The target is Prp, a ribosomal processing cysteine protease from Eubacteriales. The site of interest is a stretch of β-strands and adjoining loops, where hydrophobic side chains lie among polar and charged ones.

Target sequence: MTIIQIENDPGHYKLVAIGHAGRAEGEDGNLVCAAVSALTQTLVQFCRDRSSRIAQYNDRIGDADIYIRACTIRPDPEISGAFALVETGLRMVEKSNPGRIQIVGGESMHTE

The binder is a nanobody, with this starting sequence: EVQLVESGGGLVQAGGSLRLSCVASGIDISNDLMAWYRQPPGNERDWVATIYGSIIDYADSVKGRFTVSRDNAKNTLYLQMNSLEPEDTATYYCWDFNYFIWGQGTLVTVSS

Residues are numbered sequentially along each chain, not by an antibody scheme. All structures and outcomes here are computed, so they are plausible predictions that no experiment has checked. The starting sequence serves as the first working design, and the model cannot place it reliably on the target.

The first step, L33Y in CDR1, is predicted to be harmful. A branched aliphatic side chain becomes a larger ring bearing a hydroxyl. Neither version docks convincingly, so there are no contacts to explain the result, and leucine stays.

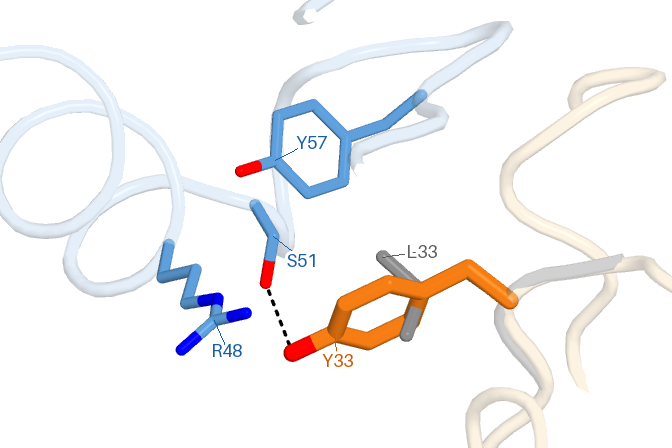
L33Y near target R48, S51 and Y57, with the old binder laid onto the new pose; in close-ups the old side chain is gray, the new one orange and target residues blue. Dashes in these pictures mark polar contacts in a single prediction; the description keeps to bonds found in a majority of the models.

N98P+F100Y, in CDR3, is also predicted to be harmful. Proline restricts the backbone and removes an amide hydrogen, while tyrosine makes the ring more polar. The placement remains uncertain, the two effects cannot be separated, and the pair is dropped.

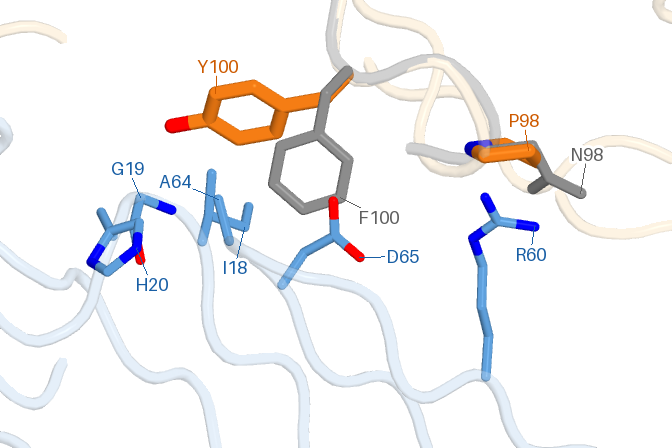
N98P+F100Y near target I18, H20, R60 and D65, with the old binder laid onto the new pose.

Back in CDR1, the prediction for L33M is harmful. Methionine keeps the hydrophobic character in a longer, more flexible chain, but no dependable interface emerges to show why it does worse. Leucine is retained.

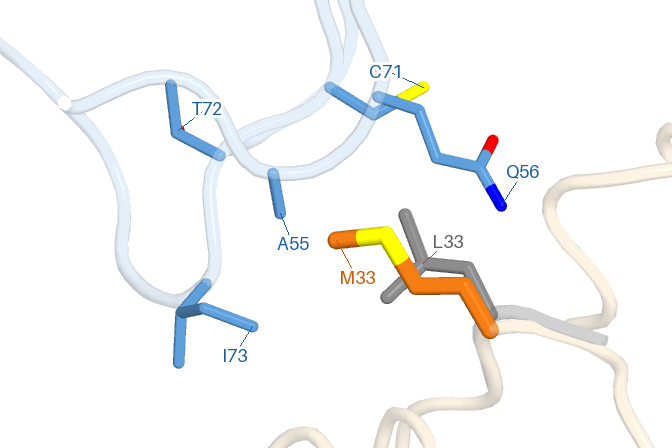
L33M near target Q56, C71 and I73, with the old binder laid onto the new pose.

F97Y is predicted to be harmful and is set aside. It adds only a hydroxyl to a CDR3 ring, and with the binder's position unresolved, the surroundings of that group are unknown.

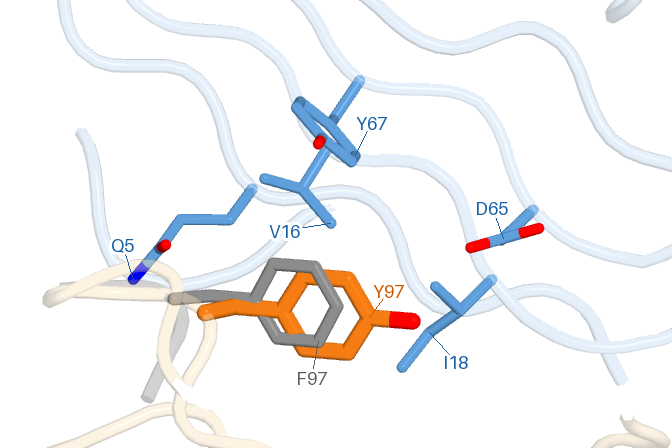
F97Y with target Q5, V16, I18, D65 and Y67.

In CDR2, Y52L comes out as harmful in the prediction. Exchanging the phenol for a smaller aliphatic group still leaves no trustworthy complex to interpret, and the working design is unchanged.

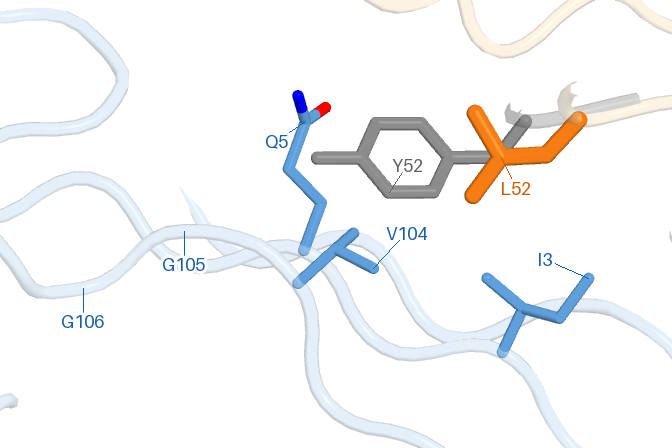
Y52L with target I3, Q5, V104 and G105.

The CDR2 pair T50S+Y52F is likewise predicted to be harmful. One replacement removes a methyl and the other a hydroxyl. The binder again finds no settled position, and neither is kept.

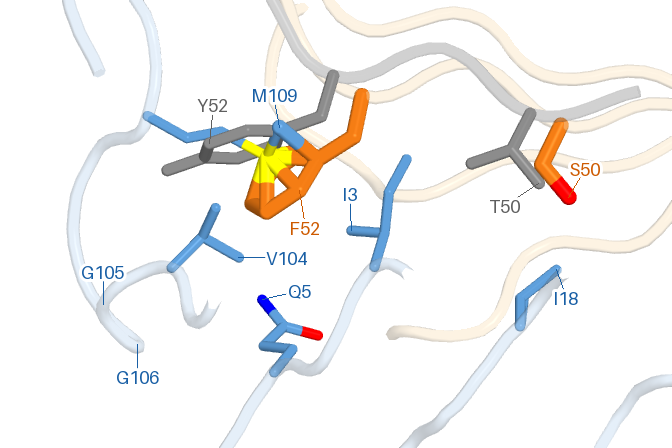
T50S+Y52F with target I3, Q5, I18 and V104.

F100W is predicted to be very helpful. Where the phenylalanine version had no reliable placement, the binder now docks in a defined way, with W100 of CDR3 lying against target K14, N58, Y67, I68 and R69. An indole offers more flat surface than a phenyl ring, which probably suits a patch built from a tyrosine and the long aliphatic stems of lysine and arginine. W100 enters the working design.

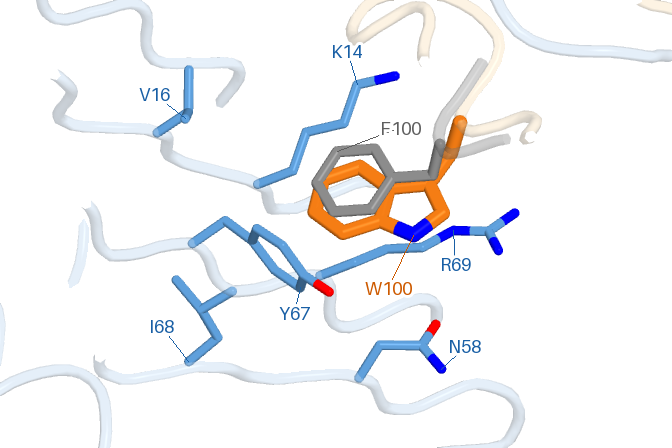
F100W with target K14, N58, Y67, I68 and R69.

For Y52F+I55Y the prediction is strongly harmful. In the working design, binder Y52 rests on target V104 and hydrogen-bonds to the backbone of target G105, while binder I55 meets target I3. With both replaced, the defined docking disappears. The missing hydroxyl or the bulk of a ring at 55 could be responsible, but this step cannot distinguish them, and both are discarded.

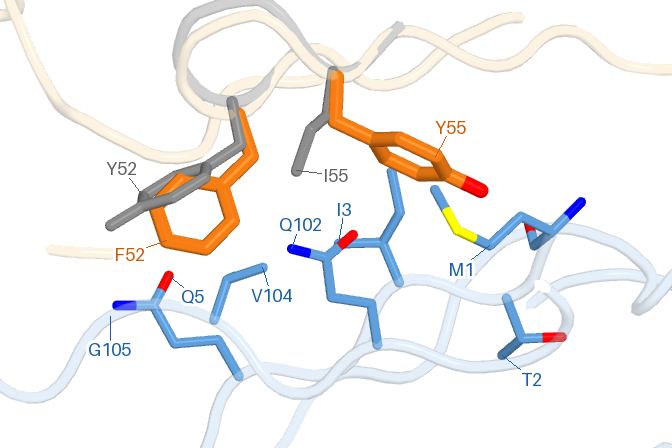
Y52F+I55Y near target I3, Q102, V104 and G105, with the variant laid onto the earlier design's pose.

D28T+Y52S is predicted to be helpful. Binder position 28, in CDR1, makes no lasting contact as either residue. Serine at 52 gives up the tyrosine's packing and hydrogen bond and only grazes target I3 and V104, while binder N98 gains a hydrogen bond to target Q5. A smaller residue in CDR2 may let the binder settle a little differently, though neither replacement can take the credit alone. The bond to target G105 is evidently dispensable in this setting. Both replacements carry forward.

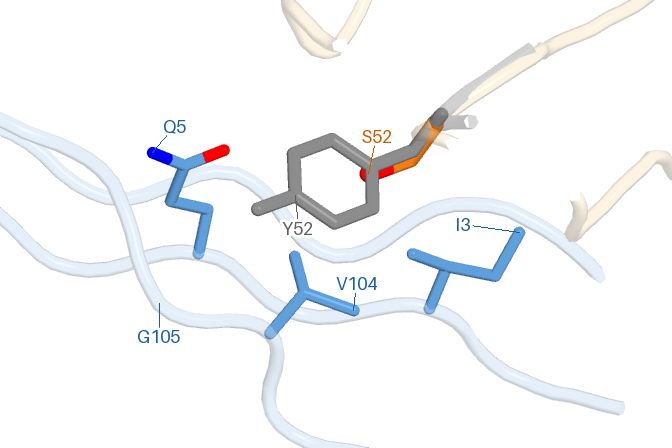
Y52S with target I3, Q5, V104 and G105.

The step L33H+F97Y is predicted to be harmful. Beforehand, binder L33 sits on target Q5 and V16, and binder F97 covers target Q5, K14, L15 and V16 while its backbone hydrogen-bonds to K14. Afterwards the binder docks differently. Its H33 lies on target Q56, C71 and I73, and its Y97 lies on target Q56, R69, A70 and C71, with hydrogen bonds to N58 and R69. Both replacements add polarity, which may suit the patch around target V16 poorly. The new hydrogen bonds do not make a better design, so L33 and F97 stay.

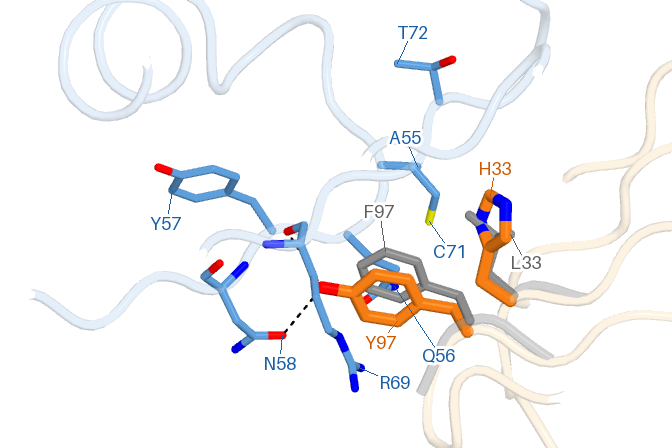
L33H+F97Y near target Q56, N58, R69 and C71, with the old binder laid onto the new pose.

Y99V+W100Q is predicted to be very harmful. Binder Y99 only brushes target K14, whereas W100 lies against target K14, Y67, I68 and R69, and the variant can no longer be placed with confidence. Losing the indole's broad face to a flexible amide is the likelier cause, although valine could also alter the loop. The pair is rejected.

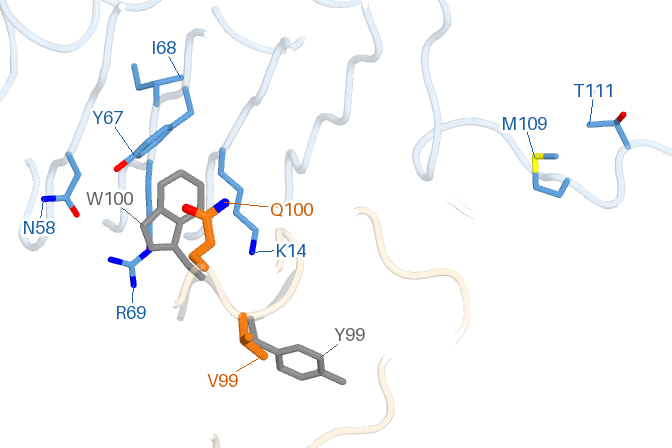
Y99V+W100Q with target K14, N58, Y67, I68 and R69.

A strongly harmful result is also predicted for F97N+I101S. Binder I101 has no persistent contact with the target, but F97 spans target Q5, K14, L15 and V16, a surface that a small polar asparagine is unlikely to cover. The docking becomes undefined. An indirect effect of serine on CDR3 cannot be excluded, and neither replacement is kept.

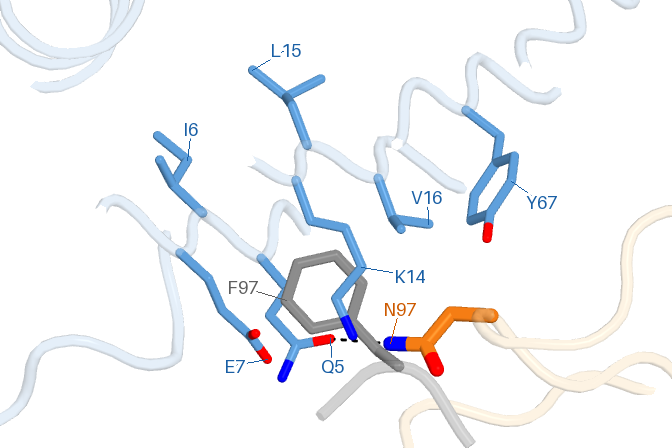
F97N with target Q5, K14, L15 and V16.

F97L+W100Y, too, is predicted to be very harmful. These are conservative replacements, yet each shrinks one of the two binder rings that share target K14, and the complex loses its defined arrangement. This suggests that size and shape matter at one or both positions, beyond simply being hydrophobic or aromatic. The working design keeps F97 and W100.

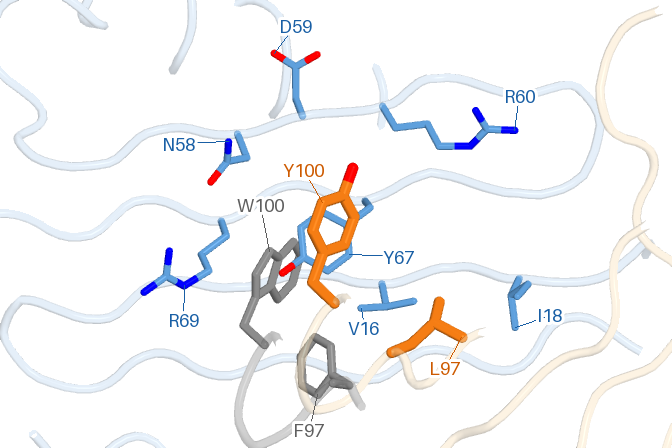
F97L+W100Y with target V16, I18, N58, Y67 and R69.

In the same loop, N98K is predicted to be helpful. The asparagine's hydrogen bond to target Q5 is lost, the bond from the binder backbone to target K14 persists, and lysine picks up no new steady contact. The contacts therefore do not explain the gain. A positive charge might be favored by target E7 and E107 in the vicinity, but no salt bridge is seen. K98 joins the working design.

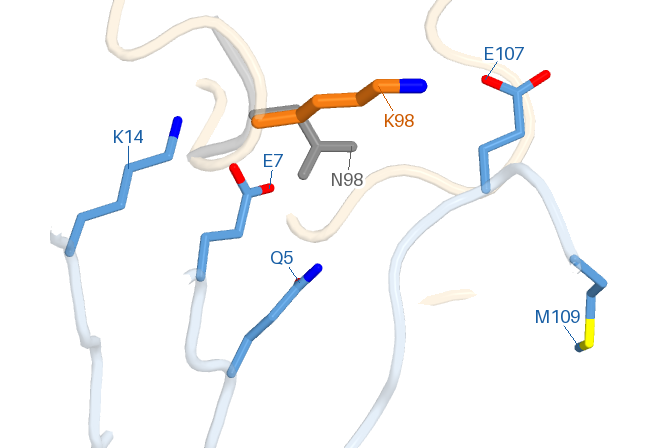
N98K with target Q5, E7, K14 and E107.

At the same position, K98W is predicted to be harmful. Tryptophan keeps the backbone bond to target K14 and adds packing against target E7 and H110. That histidine also gains a hydrogen bond with binder D32 and contact with binder Y99. A larger interface thus fares worse, perhaps because the positive charge is gone or because the ring shields an acidic group from water. Lysine remains.

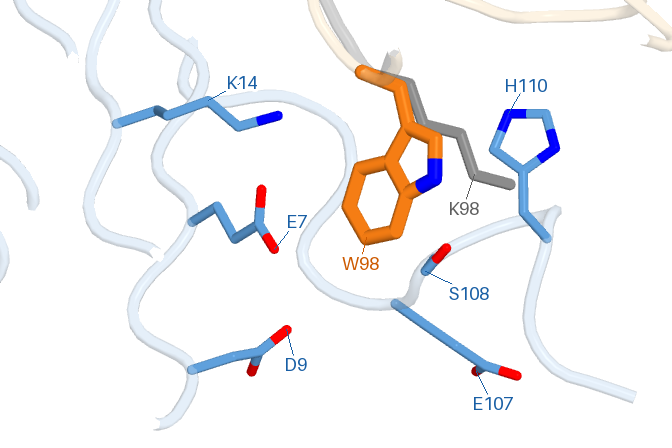
K98W with target E7, K14, E107 and H110.

D32N+F97G is predicted to be severely harmful. Binder D32 has no regular partner on the target, while glycine at 97 removes the whole ring from target Q5, K14, L15 and V16 and loosens a backbone that was hydrogen-bonded to K14. No reliable docking survives. The glycine is the more probable cause, though it is not tested alone, and both replacements are dropped.

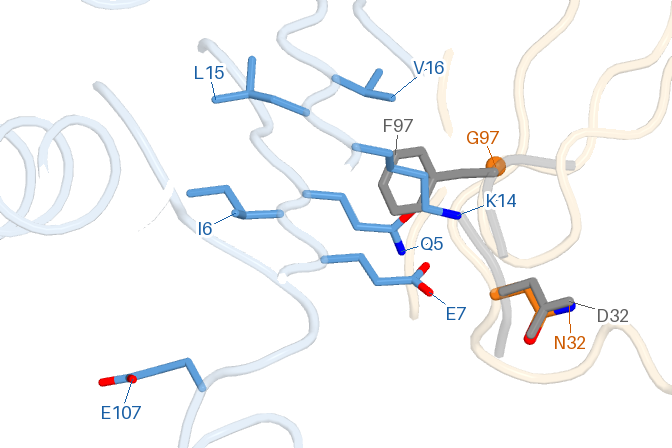
D32N+F97G with target Q5, K14, L15, V16 and E107.

The best design overall is D28T+Y52S+N98K+F100W, which is predicted to be far better than the start and has a confidently modelled interface.

Final sequence: EVQLVESGGGLVQAGGSLRLSCVASGITISNDLMAWYRQPPGNERDWVATISGSIIDYADSVKGRFTVSRDNAKNTLYLQMNSLEPEDTATYYCWDFKYWIWGQGTLVTVSS

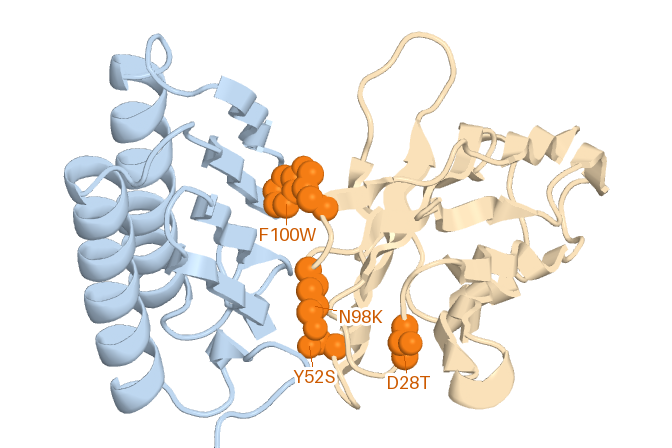
The whole final complex, with the target pale blue, the binder pale orange and the side chains that differ from the start as orange spheres.

The predictions favor a binder that lays two CDR3 rings across the target's strands. Tryptophan at 100, against target K14, Y67, I68 and R69, has the clearest support, since it brings a large gain by itself. Phenylalanine at 97 covers target Q5 and K14 through V16, with leucine at 33 sharing Q5 and V16, and every variant that changes either fares worse, though often alongside another replacement. The backbone at binder 97 and 98 hydrogen-bonds to target K14, and lysine is preferred at 98 over asparagine or tryptophan. A small serine serves at 52, at least together with threonine at 28.

Around this center, binder T50 meets target I18, I55 meets target I3 and Q102, and W95 meets target V16. The framework also contributes, although no step tests it. Binder Y37 hydrogen-bonds to target D65 and the backbone of R45 to target R60, while W47 covers target I18, G19, A64 and D65, and W102 rests on target Y67.

The predictions argue against smaller or more polar side chains at binder 97 and 100, added polarity at 33, and tyrosine at 55 combined with phenylalanine at 52. They also caution against choosing a replacement just because it adds contacts, since on this surface a design can gain hydrogen bonds and fare worse, or give one up and improve.